The target is a transposase family protein from Cyanophyceae.

Target sequence: MDFYLDYILDLPGVKVESCTQIEGRILLGLRILGEGIVCHHCQQYTEQLHQNRPILVRDLPVFGRPVYLKIPRRQFYCPSCQRYPTERIDFLDIKRRHTQRYEQNIYERVKQSSMEQIGREEELSYHEIKEIFARGNKVQKKNRLETG

Starting nanobody (VHH) binder, numbered sequentially along the chain: QLQLQESGPGLVKPSETLSLTCTVSGGSISSNGYAWGWIRQPPGKGLEWIGHIHNLVYIDYNPSLENRVTISVDTSKNQFSLKLSSVTAADTAVYYCARKNSTYLTGSPSLFDYRGQGTLVTVSS

Predicted structure:
């Protein structure tokens, strides 16, 4: 049964382990597939888990309900270079509290409405909306340079 | 500007329930990306995390207290509350309500960026 939620969620490299709802908001607990990472410092593979500090990030709504993802944030020990790389998550930029697709959705909606209105609808501050929009503009410019 | 203010009785009898409310002004507890919680400092000791609610969807408690603690939210009053049951003298402390602006779910007093002035709660007959 859980594979249907994975299919609907459609995020790479994860599996839904739990789904709960509190106050009309949905919490999806995720597991990352794979036991290790490639160290970004030295390019050697490691499975030596050092710690896991789960994070909570916002994703696109389901059936009109806000969705939050509980995601492992794993840190590994790389014996080759003796560093502690943190696993990067494909659908989430470093230190962000929203998925990339959530931010893209906000970016597109702000082009058709005011930042203030979107902030009220999403319960985000004006400053947060401005930052999402600015990041979206950088992504848009980067995509044009790479495809054009 | 964001302000957090604790309220509740300063004296609680042993075996009874400690109950505190935090009133938030200058911001909404429904705002995305925040956790709202409680920390305490017993006399002469360091800060201890009690628990928090993250984005109004994820509640986590200090394992040492989880059997006795309840955190609740009233969004219509922009308030959140602490109840700690079956108190003893060891629960005497200054209690602070606080906000965390972090995606991490772990509890640590150092992760809270705003807190109230604190309120002393004494457990005594």
């Amino acid at each position: 049964m859980d594979f249907y939620l994975d299919y609907i969620l459609d995020l790479p490299g994860v599996k839904v382990e739990s789904c709960t709802q509190i106050e009309g908001r949905i919490l999806l607990g995720l597991r990352i597939l794979g036991e290790g990472i490639v160290c970004h410092h030295c390019q050697q593979y490691t499975e030596q888990l050092h710690q896991n500090r789960p994070i909570l990030v916002r994703d696109l709504p389901v059936f009109g309900r806000p969705v939050y993802l509980k995601i492992p944030r794993r840190q590994f020990y790389c014996p080759s270079c003796q560093r502690y790389p943190t696993e990067r998550i494909d659908f989430l930029d470093i230190k962000r509290r929203h998925t990339q697709r959530y931010e893209q959705n906000i970016y597109e909606r702000v082009k058709q409405s005011s930042m203030e209105q979107i902030g009220r609808e999403e319960e985000l501050s004006y400053h947060e909306i401005k930052e999402i929009f600015a990041r979206g503009n950088k992504v848009q410019k980067k995509n044009r340079l790479e495809t054009g | 500007q964001l302000q957090l203010q604790e309220s509740g009785p300063g004296l609680v009898k042993p075996s009874e329930t400690l109950s505190l409310t935090c009133t938030v002004s200058g911001g909404s507890i429904s705002s995305n990306g925040y956790a709202w919680g409680w920390i305490r400092q017993p006399p002469g000791k360091g800060l201890e995390w009690i628990g928090h609610i993250h984005n109004l969807v994820y509640i986590d408690y200090n394992p040492s207290l989880e059997n006795r603690v309840t955190i609740s939210v009233d969004t219509s009053k922009n308030q959140f509350s602490l109840k700690l049951s079956s108190v003893t003298a060891a629960d005497t402390a200054v209690y602070y309500c606080a906000r965390k602006n972090s995606t991490y779910l772990t509890g640590s007093p150092s992760l809270f960026d705003y807190r109230g002035q604190g309120t002393l709660v004494t457990v005594s007959s």

All structures are predicted, and the binding outcomes are computed from their interfaces rather than measured.

The first design carries S30N/L105W/T106V. In the starting binder, S30 in CDR1 makes a backbone hydrogen bond to target R25. In CDR3, L105 pairs its backbone with target P54 and rests against P54, I55 and K70, while binder T106 grazes target R53. Swapping in these replacements is predicted to leave a far weaker binder. No reliable pose emerges, so contacts cannot explain the loss, although tryptophan may be too bulky for the leucine's site.

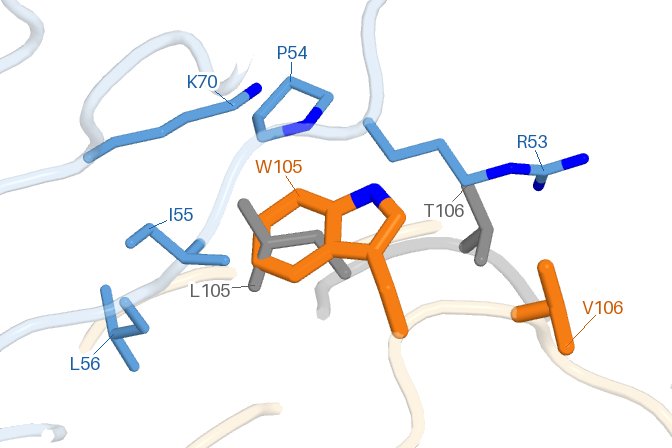
L105W and T106V near target R53, P54, I55 and K70, with old side chains gray, new ones orange and target residues blue. Each close-up shows one of several predicted models, with close polar atoms joined by dashes; the text counts only contacts that most of the models share.

N55I/T103I alters CDR2 and CDR3. Binder N55 lies against target L56 and Y68 and makes a backbone hydrogen bond to R25. Binder T103 contacts target I55 and R97 and pairs with the backbone of target L56. The model suggests that affinity ends up far lower than before. The complex is too uncertain to show new contacts, and neither isoleucine can be blamed individually.

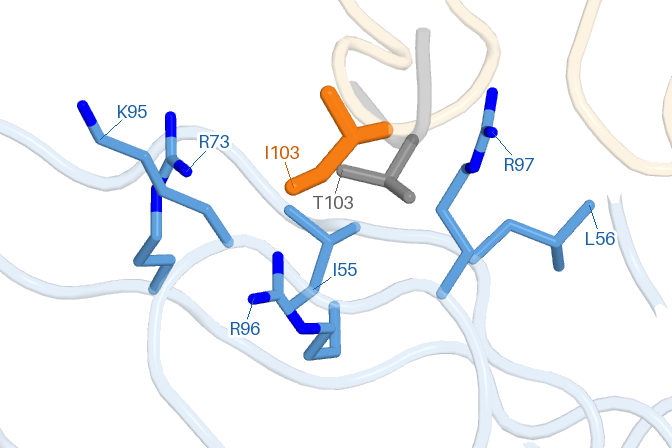
T103I beside target I55, L56, R73 and R97.

S31N/N32W changes adjacent CDR1 residues. Binder S31 only brushes target E123, whereas N32 hydrogen-bonds to target Y68 and H98, pairs backbones with E123 and touches L124. The model's output is severely impaired binding, with no dependable placement of the binder. A large indole may fit poorly where a small polar residue made several hydrogen bonds, but its effect is not separated from that of S31N.

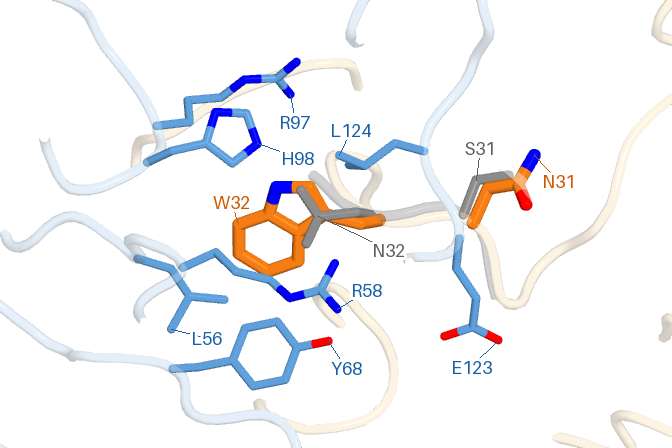
S31N and N32W with target Y68, H98, E123 and L124.

N55H/Y104L replaces the binder asparagine next to target L56 and Y68, together with the CDR3 tyrosine that lies against target R53 and I55. Predicted affinity declines steeply from the best design so far, which is still the starting sequence. The binding mode is unresolved, leaving crowding at position 55 and loss of the aromatic ring at 104 as conjectures.

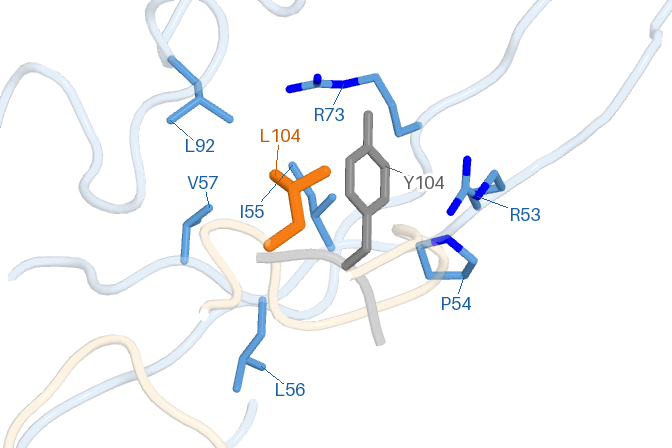
Y104L, overlaid on the earlier design's pose, near target R53, I55 and R73.

S31I exchanges the CDR1 serine that has only marginal contact with target E123. There is reason to expect much stronger binding, and this becomes the best design so far. I31 packs against target E123, L124 and S125, suggesting that the larger nonpolar side chain covers surface that serine left unused. Binder N32 trades its hydrogen bond to target H98 for one to E128, and binder Y58 gains one to target K70. Binder T103 loses its contact with target I55 and its backbone bond to target L56.

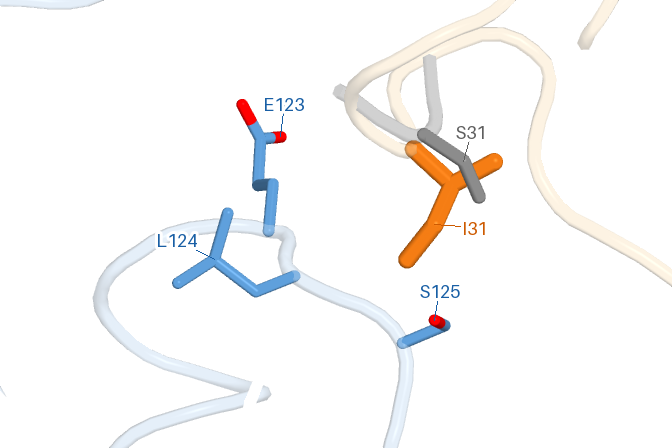
S31I alongside target E123, L124 and S125.

N101D acts on a CDR3 residue that hydrogen-bonds to target R97 in the starting complex but has no consistent partner in the S31I background. Engineered into the best design so far, it loosens predicted binding. D101 forms a salt bridge with target R97, so the contacts alone do not explain the decline. The cost of removing water from the carboxylate may outweigh the attraction.

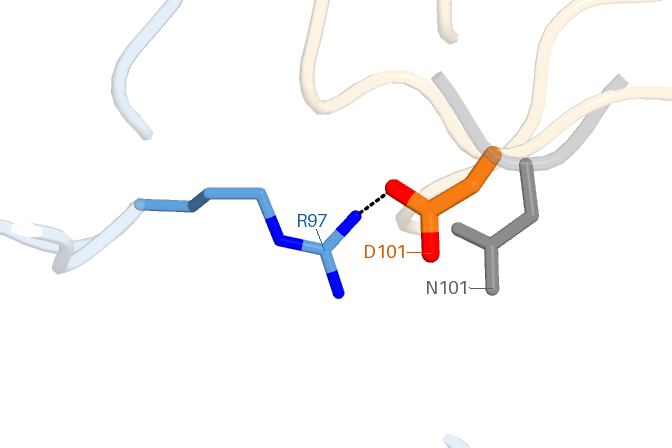
N101D next to target R97.

V57M replaces a CDR2 valine nestled among target R25, L27 and Y68. Swapping in methionine is expected to give a much weaker binder. No trustworthy pose is obtained, but a plausible inference is that this site suits a compact, branched side chain better than a long, flexible one.

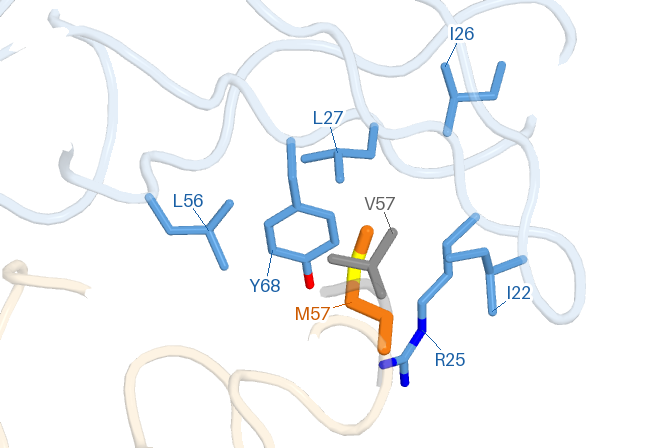
V57M among target I22, R25, L27 and Y68.

S30K/N32S/N55S spans CDR1 and CDR2. Binder S30 has its backbone bond to target R25, N32 engages target Y68, E123, L124 and E128, and N55 touches target L56 and Y68. The model suggests higher affinity than before, and all three replacements are carried forward with S31I.

K30 forms a salt bridge with target E123. S32 keeps the hydrogen bond to target Y68 and the backbone pairing with E123, and S55 still touches Y68. Binder H54 regains contact with target L56, and T103 recovers its contacts with target I55 and L56. Meanwhile, binder I31 loosens from target E123 and S125, and Y58 loses its hydrogen bond to target K70. The charge pair and the smaller side chains may both help, but their contributions are not isolated.

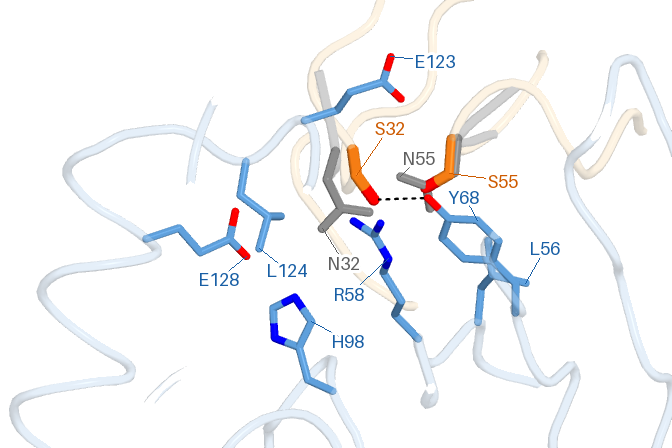
N32S and N55S with target L56, Y68, E123 and E128.

K30S/N101D/T103Y removes the binder lysine paired with target E123, the asparagine hydrogen-bonded to target R97, and the threonine contacting target I55 and L56. The model returns impaired binding for this combination. S30 scarcely reaches E123, and D101 forms a salt bridge with R97. Y103 lies against target I55, K95 and R97 and hydrogen-bonds to R73. The lost lysine and N101D, already unfavorable alone, could account for the decline, so the tyrosine's own effect is unclear.

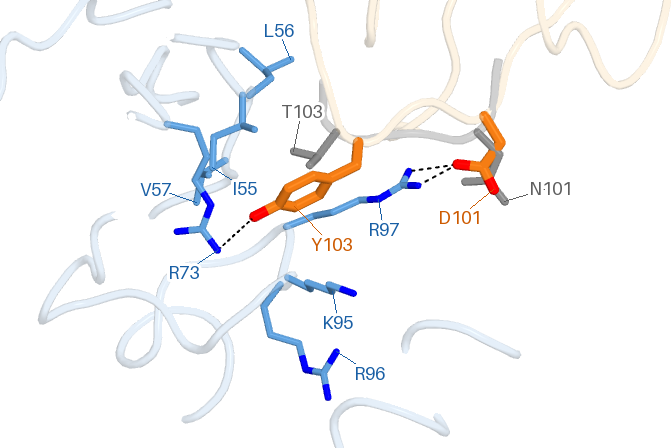
T103Y and N101D near target I55, R73, K95 and R97.

T103Y/T106D changes two CDR3 threonines. T103 touches target I55 and bonds to the backbone of target L56, while T106 rests against target R53. Computed affinity improves on the best design so far, and both replacements are retained. Y103 preserves the backbone pairing, spreads across target I55, R96 and R97, and hydrogen-bonds to R73. D106 forms a salt bridge with target R53, and binder N101 adds a backbone bond to target R97. A ring with a polar tip and an acidic side chain both plausibly suit this arginine-rich surface, though the gain belongs to the pair.

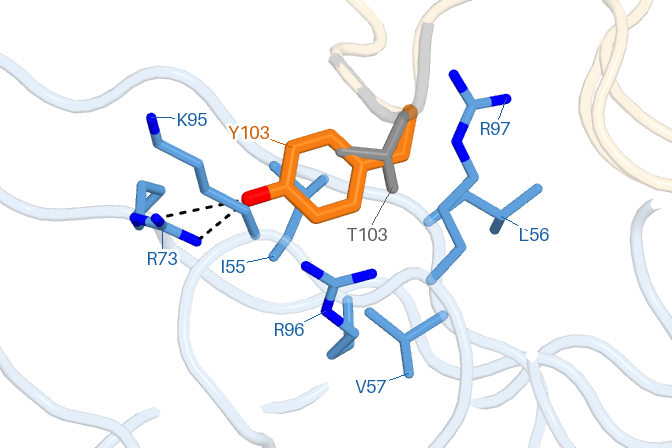
T103Y among target I55, L56, R73, R96 and R97.

L56K/Y104D places charges at two packing positions: binder L56 in CDR2 leans on target R25, and Y104 on target R53 and I55. Binding can be expected to become much weaker. K56 brings a positive charge close to R25, while D104 gives up the tyrosine's packing for a salt bridge with target R73. Binder S32 shifts its hydrogen bonding away from target Y68, and N101 loses its backbone bond to target R97. Repulsion and lost packing probably outweigh the new charge pair.

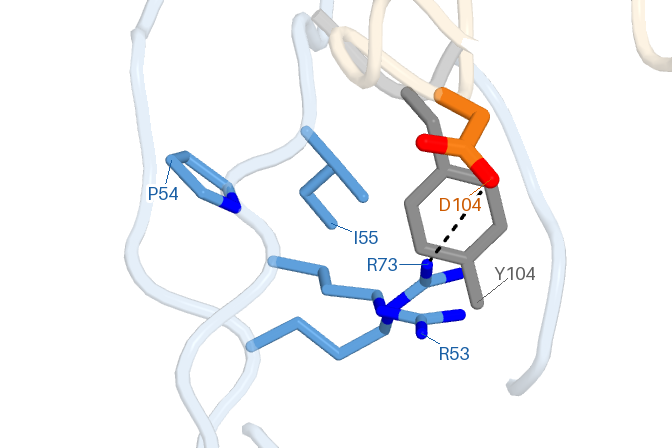
Y104D with target R53, P54, I55 and R73.

L56T/N101V replaces the same binder leucine on target R25, along with the asparagine that hydrogen-bonds to target R97. Built into the best design so far, the pair greatly loosens modelled binding. T56 hydrogen-bonds to R25, but V101 hardly meets R97. Binder Y103 also loses its backbone pairing with target L56, and S32 its hydrogen bond to target Y68. The new polar contact seems a poor exchange for leucine packing and the lost bonds.

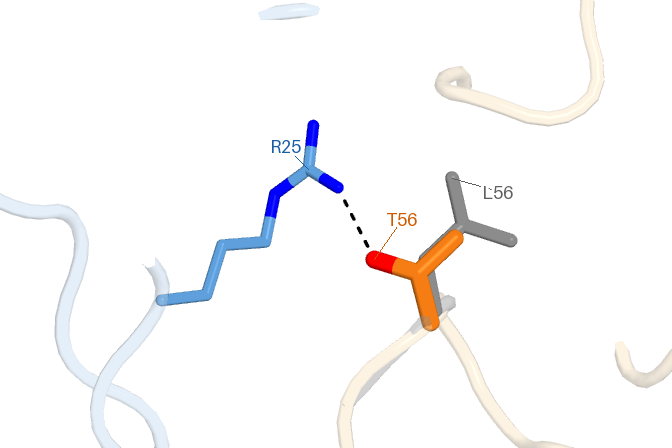
Binder L56T beside target R25.

I31P/S32N/Y104I involves CDR1 and CDR3. Binder I31 now lightly touches target E123, L124 and S125, S32 bonds to target Y68 and the E123 backbone, and Y104 covers target R53 and I55. Swapping in the three is predicted to yield a weaker binder. P31 only skims E123. N32 contacts target R58 and keeps the Y68 bond but lacks the backbone pairing. I104 retains only R53, and binder Y103 loses its bond to target R73. Proline may reshape CDR1, and isoleucine probably covers less surface than tyrosine.

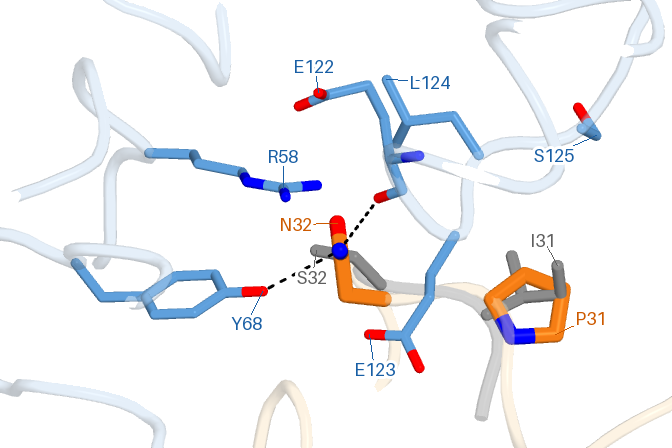
I31P and S32N near target R58, Y68, E123 and L124.

D106N neutralizes the CDR3 aspartate that forms a salt bridge with target R53. The model suggests that this leaves affinity lower than before. N106 makes only slight contact with the arginine. Because the amide is nearly the same size as the carboxylate, this single replacement points to negative charge as the useful property here.

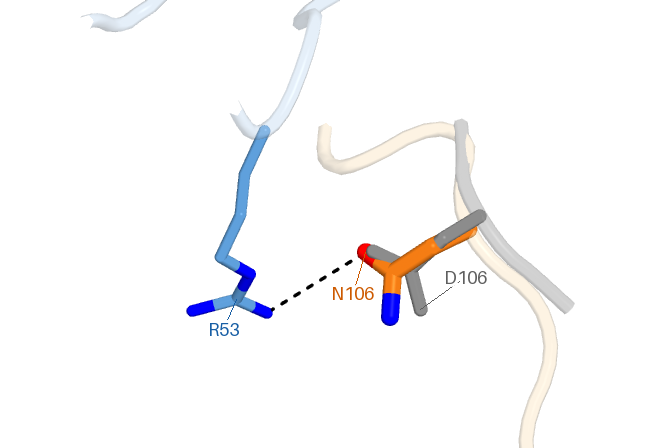
D106N next to target R53.

S55N/N101D changes the binder serine lying against target Y68 and the asparagine bonded to target R97. The model's output is strongly impaired binding. N55 touches target L56 and Y68, and D101 again forms a salt bridge with R97. Elsewhere, binder Y103 loses contact with target R96, and L105 with target L56. The result agrees with the earlier penalty for N101D, although the larger residue at 55 may also contribute.

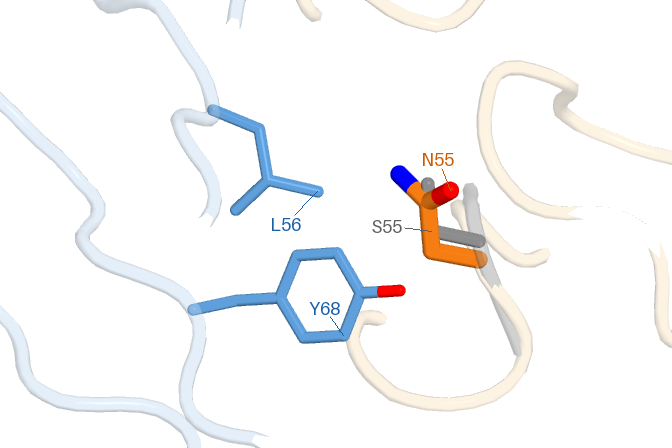
S55N beside target L56 and Y68.

The best design overall carries S30K/S31I/N32S/N55S/T103Y/T106D. It has a confidently modelled interface and is predicted to bind far better than the starting nanobody.

Final sequence: QLQLQESGPGLVKPSETLSLTCTVSGGSIKISGYAWGWIRQPPGKGLEWIGHIHSLVYIDYNPSLENRVTISVDTSKNQFSLKLSSVTAADTAVYYCARKNSYYLDGSPSLFDYRGQGTLVTVSS

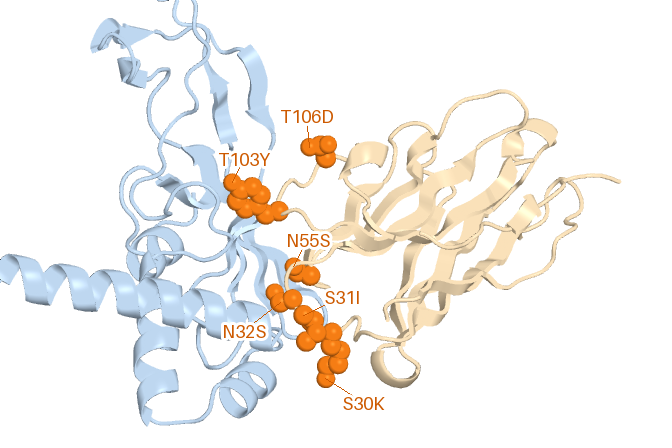
The whole final complex, with the target pale blue, the binder pale orange and side chains that differ from the start as orange spheres.

The predictions favor a binder that engages this target with all three CDRs. In CDR1, they favor lysine at 30 opposite target E123, nonpolar isoleucine at 31, and a small polar residue at 32 that bonds to target Y68 and the E123 backbone. Of these, only isoleucine shows a benefit in isolation. In CDR2, they favor H54 against target L56, a small residue at 55, and nonpolar or aromatic packing by binder L56, V57 and Y58 across target R25, L27, Y68 and K70. In CDR3, they favor neutral N101 bonded to target R97, tyrosines at 103 and 104 around target I55, backbone pairing of Y103 and L105 with target L56 and P54, and a negative charge at 106 facing target R53.

The predictions disfavor methionine at binder position 57 and aspartate at 101. With less certainty, since these changes come in combinations, they also disfavor tryptophan at 32 or 105, proline at 31, polar or positive residues at 56, and loss of the ring at 104. A nearby target arginine is not sufficient reason to add an acid: aspartate forms modelled salt bridges from 101, 104 and 106, but accompanies better predicted binding only at 106.